User: The site on this EthD domain-containing protein from Corynespora cassiicola is mostly helical, with aromatic and aliphatic side chains lying among charged ones. How can a nanobody cover the greasy parts while satisfying their polar neighbours?
The target: MGYTIFAIQTRKSELTPNQFMDYYDNVHIPILKECVGDAFPKKHSRYFVSRQPAEEGKEDKHVPVVFYCKPEEITYDVIAIMEFEDFEAFLRFHEAYDKNPRKAEMDADQASFVDFSKLKAVATEDPHVTER
The starting nanobody: EVQLVESGGGLVQAGGSLRLSCAASGSTFADSLVGWYRQAPGKQRVVVASIFPNDATRYSNSVKGRFTISRDNAKNTVYLQMNSLKPEDTAVYYCWLLFGIGNFYWGQGTQVTVSS

Predicted structure:
């Protein structure tokens, strides 16, 4: 039995979707993993919203690829999924972060690419999986 | 910054009851995940009970049915009612509060001793 958190995150307004993805994967994750060590979640998955320029020749706006809603209803850029062994592991992650000698560095790192005013996080039930 | 102050610990006979309290400073209490962990001598800390902003609760298997966590947002206080106490419940009990990443706080603890 595990403990899973969905973090629904929005990129900083000055970043493109590609800049956001690159920073997350190549800068943020390595810093976080190095700082919290064994307290890092058992699995950290990122599902980035596919976005493209709003119209040909209009490169300053990126809209989500949607199927059953209006594009403006999708304001987030990623669903980050953190899987912990259990609830105690989830709490140990937060303790390791908060008591870290590099906490200020981690705070600055996160503030550089995520809009924290729009962050949402929820716990989920265990995954329900049907395979082909 | 949040400060947490526990009270209500003491010595009690097996089968008895105690109620722990933890008063929190600050205005984020109602929106926080709050709980208790305990640490027995020579043992690792274990989380015993948690209460979420929506008042959902979680308990470790070792205390389920015997301990009840509750809170009073008007008083910024979380409680742990401990019934049917056993010698193995002997530990220092700490309250903790989590209000998002980078905002995890712990109290200084209160001793609970259960004699047989």
């Amino acid at each position: 039995m595990g403990y899973t958190i969905f973090a629904i995150q929005t990129r900083k307004s000055e970043l493109t979707p590609n800049q956001f993805m690159d920073y997350y994967d190549n800068v943020h994750i390595p810093i976080l993993k190095e700082c919290v060590g064994d307290a890092f979640p058992k699995k950290h998955s990122r599902y980035f919203v596919s976005r493209q320029p709003a119209e040909e020749g209009k490169e300053d706006k990126h809209v989500p690829v949607v199927f059953y809603c209006k594009p403006e209803e999708i304001t987030y850029d990623v669903i980050a999924i953190m899987e912990f062994e259990d609830f105690e592991a989830f709490l140990r992650f937060h303790e390791a972060y908060d008591k870290n000698p590099r906490k200020a560095e981690m705070d600055a790192d996160q503030a550089s690419f995520v809009d924290f005013s729009k962050l949402k996080a929820v716990a989920t039930e265990d995954p329900h999986v049907t395979e082909r | 910054e949040v400060q947490l102050v526990e009270s209500g610990g003491g010595l009690v006979q097996a089968g008895g009851s105690l109620r722990l309290s933890c008063a929190a400073s600050g205005s984020t209490f109602a929106d926080s995940l709050v709980g208790w962990y305990r640490q027995a001598p020579g043992k690792q800390r274990v989380v015993v009970a948690s209460i979420f902003p929506n008042d959902a609760t979680r308990y470790s298997n070792s205390v389920k049915g015997r301990f009840t966590i509750s809170r009073d947002n008007a008083k910024n206080t979380v409680y742990l009612q401990m019934n049917s106490l056993k010698p193995e419940d002997t530990a220092v009990y700490y309250c903790w509060l989590l209000f998002g990443i980078g905002n995890f706080y712990w109290g200084q603890g209160t001793q609970v001793t259960v004699s047989s």

Expert: Burying nonpolar surface is favorable when shapes match, while polar groups that lose water need new partners. Each step tests substitutions against the baseline, the best design so far. Every structure, gain, loss and tie here is computed rather than measured. Numbering runs sequentially along each chain, not by an antibody scheme.

User: How is a variant with L33Y in CDR1 and L98I in CDR3 predicted to fare against the starting design?

Expert: It fares far worse. Binder Leu33 packs against target Phe87, and binder Leu98 against target Phe90 and His94, but the variant has no reliable pose. Added bulk or altered branching could be responsible; this pair cannot separate them.

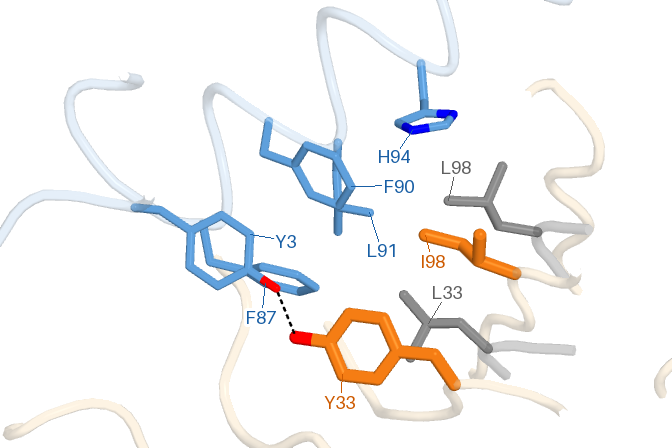
L33Y and L98I are shown near target Phe87, Phe90 and His94, with old side chains gray, new ones orange and target residues blue. These views use one predicted model apiece and draw its polar contacts as dashes; the text counts only contacts that most of the models share.

User: Would G102W, in CDR3, hurt the binder's predicted grip?

Expert: Yes, it would weaken it. The glycine only grazes target Tyr97, Asp98 and Lys103, and with tryptophan the pose becomes uncertain. The loop may need glycine's flexibility or small size.

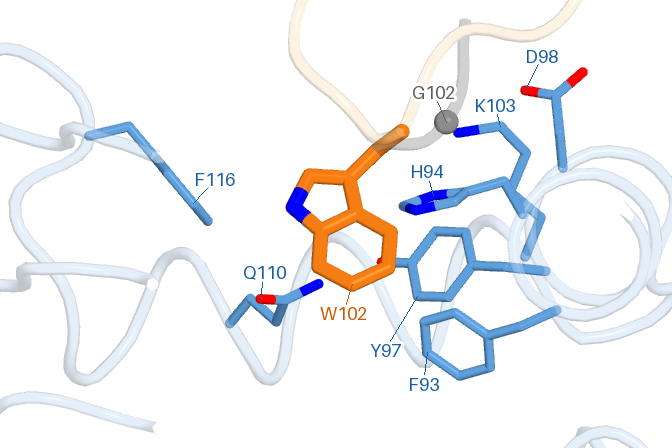
G102W is shown with target His94, Tyr97, Asp98 and Lys103.

User: Do F52L, in CDR2, and L98A together leave predicted binding intact?

Expert: No, they impair it severely. Binder Phe52 rests on target Phe87, and Leu98 on target Phe90 and His94. Shrinking both plausibly removes too much nonpolar contact, though no dependable pose emerges to show which matters more.

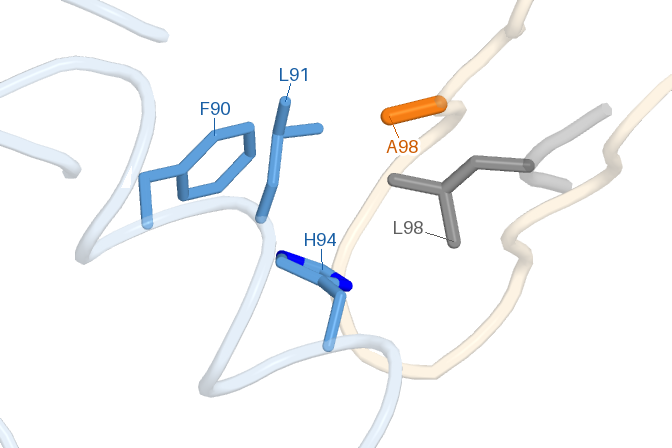
L98A is shown beside target Phe90, Leu91 and His94.

User: Does L33Y alone bring stronger predicted binding than the baseline?

Expert: No, binding weakens sharply, and the binder cannot be placed with confidence. This substitution is therefore damaging without L98I. Where leucine meets target Phe87, a rigid ring and its hydroxyl may not fit.

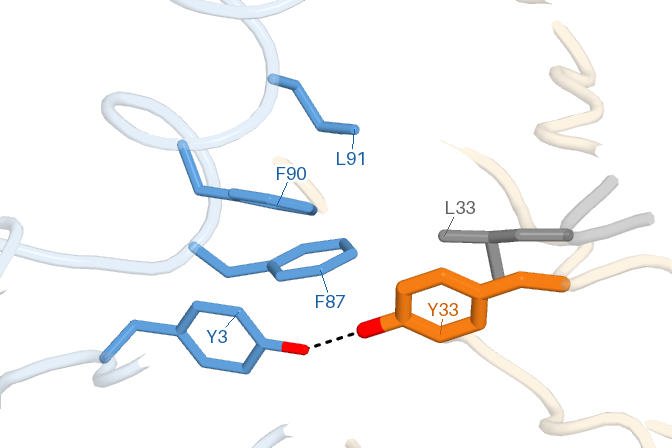
L33Y is shown with target Tyr3, Phe87, Phe90 and Leu91.

User: How would you describe the impact of F52Y on predicted binding?

Expert: Negligible, most likely. The binder's phenylalanine packs on target Phe87, whereas the tyrosine hydrogen-bonds to target Tyr3. One interaction seems to offset the other, and the baseline stays unchanged.

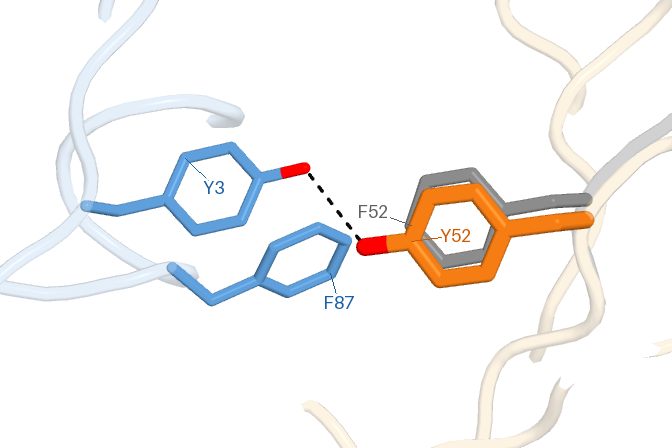
F52Y is shown beside target Tyr3 and Phe87.

User: Is the L98W variant expected to be a stronger binder than the baseline, or a weaker one?

Expert: A much weaker one. Leucine lies against target Phe90 and His94, while tryptophan yields no trustworthy complex. Its broad indole is probably too large for that space.

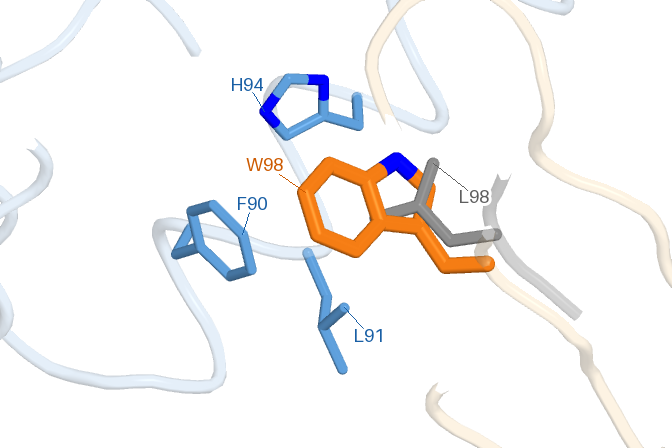
L98W is shown with target Phe90, Leu91 and His94.

User: How does R58Y, in CDR2, combined with L98Y fare in the predictions?

Expert: Far worse, with no settled pose. Binder Arg58 lies against target Tyr3 and Phe87, and tyrosine removes its charge and flexible reach. Leu98, beside target Phe90 and His94, again becomes a ring. Either substitution could account for the loss.

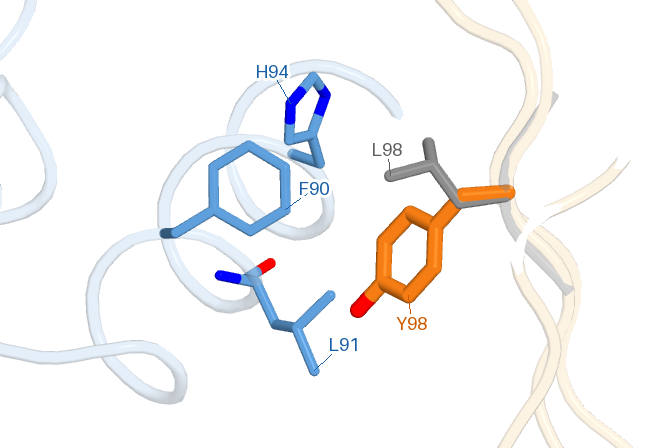
L98Y is shown near target Phe90, Leu91 and His94, with the variant overlaid on the earlier design's pose.

User: Would I101Q, in CDR3, hurt the modelled grip?

Expert: Yes, badly. The isoleucine nestles against target Phe93, His94 and Tyr97, and glutamine leaves the arrangement unresolved. A polar amide is presumably a poor replacement for hydrocarbon among these rings.

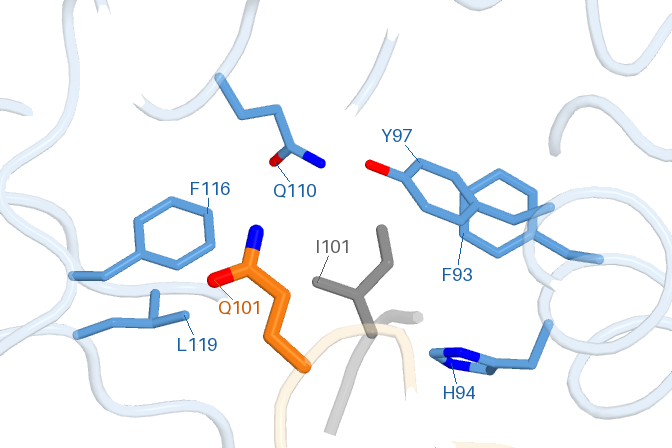
I101Q is shown near target Phe93, His94 and Tyr97, superimposed on the earlier design's pose.

User: Does L98F leave predicted binding intact?

Expert: No, it impairs it greatly, and no convincing pose remains. Phenylalanine is as greasy as leucine, so hydrophobicity alone seems insufficient beside target Phe90 and His94. Together with L98W, this suggests that the spot suits a compact aliphatic shape better than a ring.

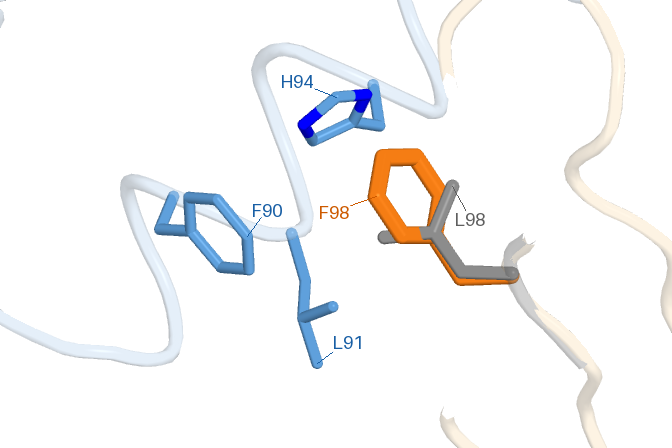
L98F is shown near target Phe90, Leu91 and His94, laid over the earlier design's pose.

User: Does F104G, in CDR3, bring stronger predicted binding?

Expert: Yes, stronger binding results, and this becomes the baseline. The phenylalanine's packing on target Leu91, His94, Glu95 and Asp98 gives way to a backbone hydrogen bond to Asp98. Binder Trp106 now reaches target Leu91 and His94, and binder Leu33 reaches target Phe90, while binder Val47 loses target Leu91 and binder Phe52 slips off target Phe87. Removing the ring may let the interface settle differently.

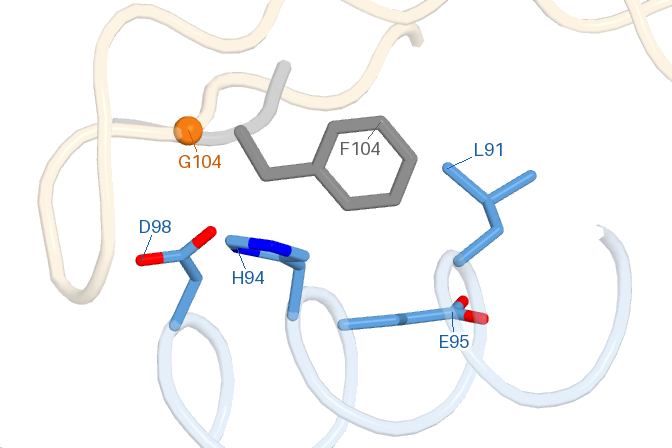
F104G is shown with target Leu91, His94, Glu95 and Asp98.

User: What is the predicted impact of adding S50A and F52Y, both in CDR2?

Expert: Positive, most likely, and both carry forward alongside Gly104. Alanine packs on target Phe87 as serine does, but without a hydroxyl to bury. Tyr52 turns a glancing contact into a hydrogen bond with target Tyr3, which binder Arg58 also now packs against. Binder Asn103 loses a backbone hydrogen bond to target Asp98. F52Y is neutral in the starting design, but the background differs here, so neither substitution earns sole credit.

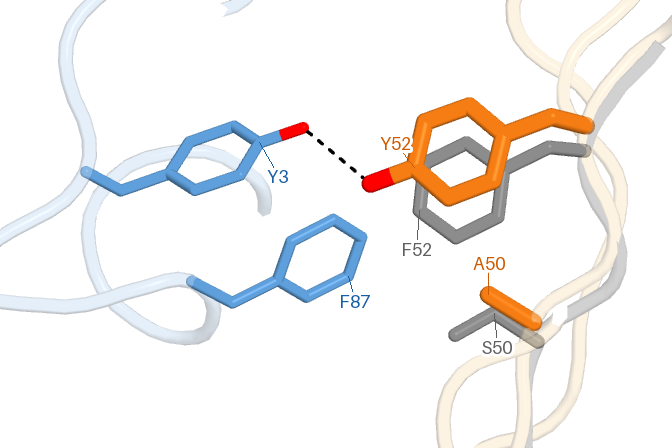
S50A and F52Y are shown beside target Tyr3 and Phe87.

User: Is the A50I variant predicted to be a stronger binder than this baseline, or a weaker one?

Expert: A far weaker one. Alanine already touches target Phe87, and isoleucine gives no credible pose. With serine and alanine both accommodated, the likely limit is size.

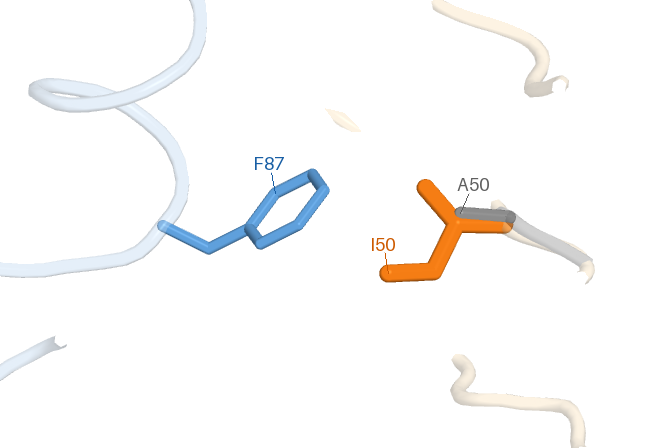
A50I is shown near target Phe87, overlaid on the earlier design's pose.

User: How is G102I predicted to fare?

Expert: Far worse. In this baseline, the binder's Gly102 makes a backbone hydrogen bond to target Lys103; with isoleucine, the placement is doubtful. As with tryptophan, a bulky side chain may crowd the loop or forbid its bend.

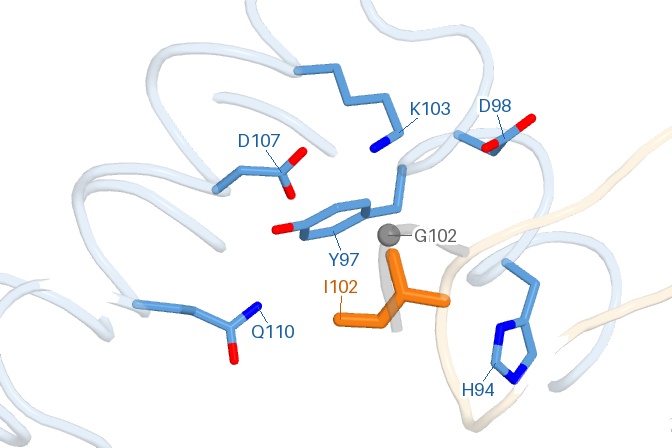
G102I is shown with target His94, Tyr97, Asp98 and Lys103.

User: Would N103S, in CDR3, hurt the predicted grip?

Expert: Yes, greatly. The binder's asparagine only brushes target Asp98, yet serine leaves no reliable pose. The contacts do not explain so large a loss; asparagine may help shape the loop.

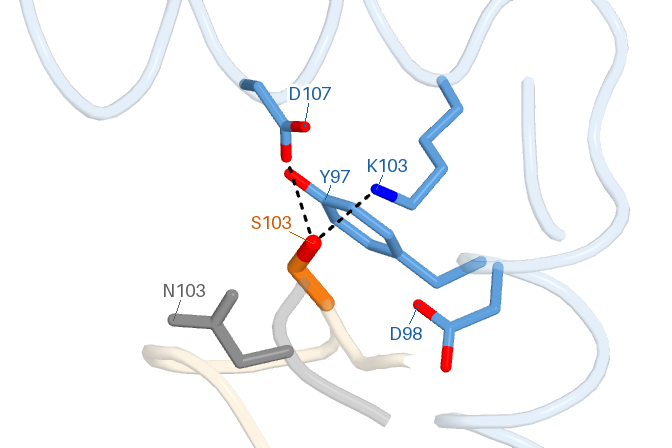
N103S is shown with target Tyr97, Asp98 and Lys103.

User: Does G104F leave predicted binding intact?

Expert: Yes, and it improves it, giving a new baseline. The restored phenylalanine keeps the backbone hydrogen bond to target Asp98 and adds packing on Glu95 and Asp98. Target His94 gains packing from binder Ile101 and a backbone hydrogen bond from binder Gly102, and binder Asn103 hydrogen-bonds to target Lys103. Meanwhile, Ile101 leaves target Met82 and Phe93, and binder Trp106 leaves target Leu91.

Both removing and restoring this ring are thus predicted gains. Its value may depend on the CDR2 substitutions made in between, though the contacts do not show how.

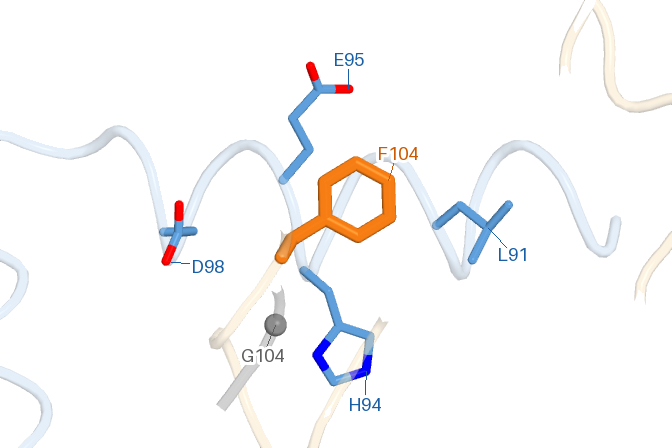
G104F is shown with target Leu91, His94, Glu95 and Asp98.

User: Does N103Q bring stronger predicted binding than that baseline?

Expert: No, binding weakens. The binder's asparagine hydrogen-bonds to target Lys103, whereas glutamine merely skims target Asp98. Binder Gly102 also loses its backbone bond to Lys103. One extra methylene apparently puts the same amide out of position.

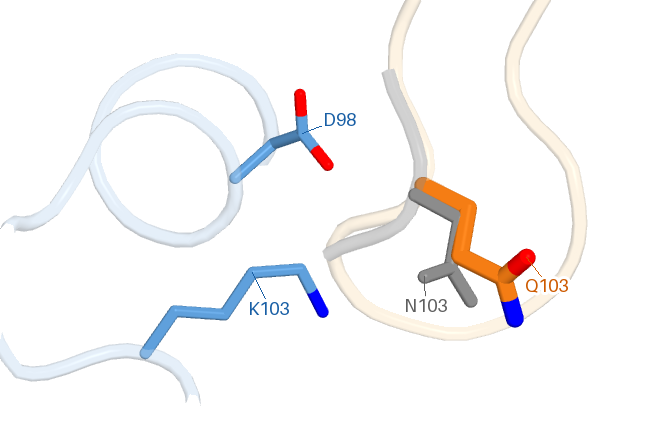
N103Q is shown beside target Asp98 and Lys103.

User: How would you describe the predicted impact of L33I with Y52K?

Expert: Strongly negative, most likely. Binder Leu33 packs on target Phe87 and Phe90, and binder Tyr52 hydrogen-bonds to target Tyr3, but the variant cannot be positioned reliably. Altered branching or a charge near these rings could be responsible, and the two are not tested apart.

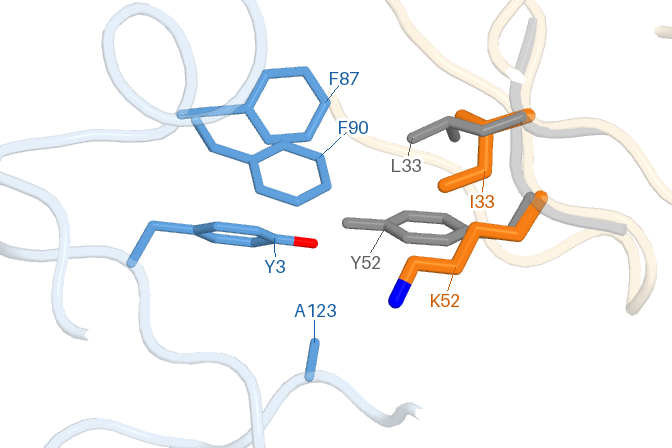
L33I and Y52K are shown near target Tyr3, Phe87 and Phe90, superimposed on the earlier design's pose.

User: Is the N103I variant expected to bind more strongly than the baseline, or more weakly?

Expert: More weakly. Isoleucine cannot make asparagine's hydrogen bond to target Lys103 and only grazes target Asp98. Binder Phe104 also loses its backbone bond to Asp98. With serine and glutamine losing too, both asparagine's length and its polarity seem to matter.

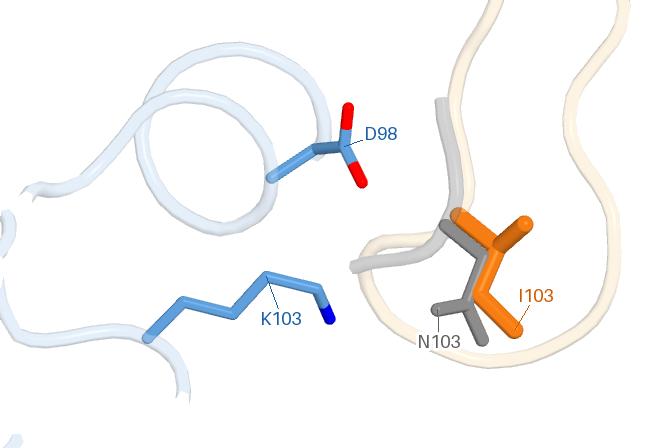
N103I is shown beside target Asp98 and Lys103.

User: Which design comes out best overall?

Expert: The baseline reached with G104F. It differs from the start only by S50A and F52Y, has a confidently modelled interface, and is predicted to bind far better. Since F52Y alone is neutral, Ala50 appears to matter, at least alongside Tyr52.
Its sequence: EVQLVESGGGLVQAGGSLRLSCAASGSTFADSLVGWYRQAPGKQRVVVAAIYPNDATRYSNSVKGRFTISRDNAKNTVYLQMNSLKPEDTAVYYCWLLFGIGNFYWGQGTQVTVSS

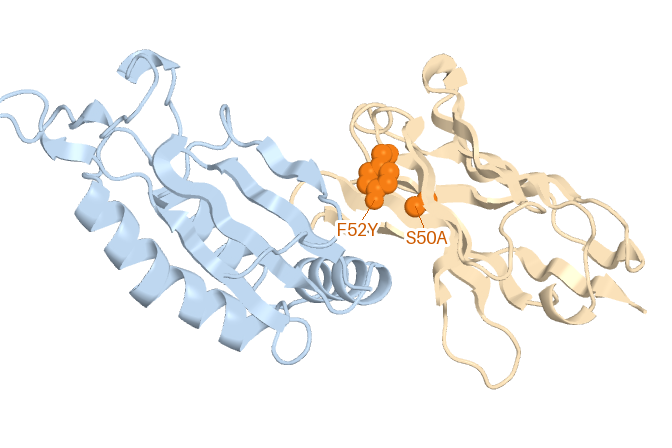
The whole final complex is shown with the target pale blue, the binder pale orange and the side chains that differ from the start as orange spheres.

User: What does this target want from a binder?

Expert: The predictions favor close nonpolar packing around target Phe87, Phe90 and Leu91, supplied by binder Leu33, Tyr37, Val47, Ala50, Arg58, Trp96 and Leu98. They favor leucine at binder positions 33 and 98, a small residue at 50, and tyrosine at 52 to hydrogen-bond with target Tyr3.

Farther along the helical face, they favor hydrophobic Ile101 against target His94 and Tyr97, with Gly102 and Asn103 hydrogen-bonding to target Lys103. Binder position 104 bonds to target Asp98 through its backbone and, with Ala50 and Tyr52 present, does better as phenylalanine than glycine. In the framework, binder Arg45 forms a salt bridge with target Glu95, Val47 makes a backbone bond to target Glu88, and Trp106 packs on target Glu95 and Lys99, though no step varies these residues.

The predictions argue against rings at binder positions 33 and 98, bulk at 50 or 102, a polar amide at 101, and replacing Asn103. Matching shape appears to count for more here than adding hydrophobic surface.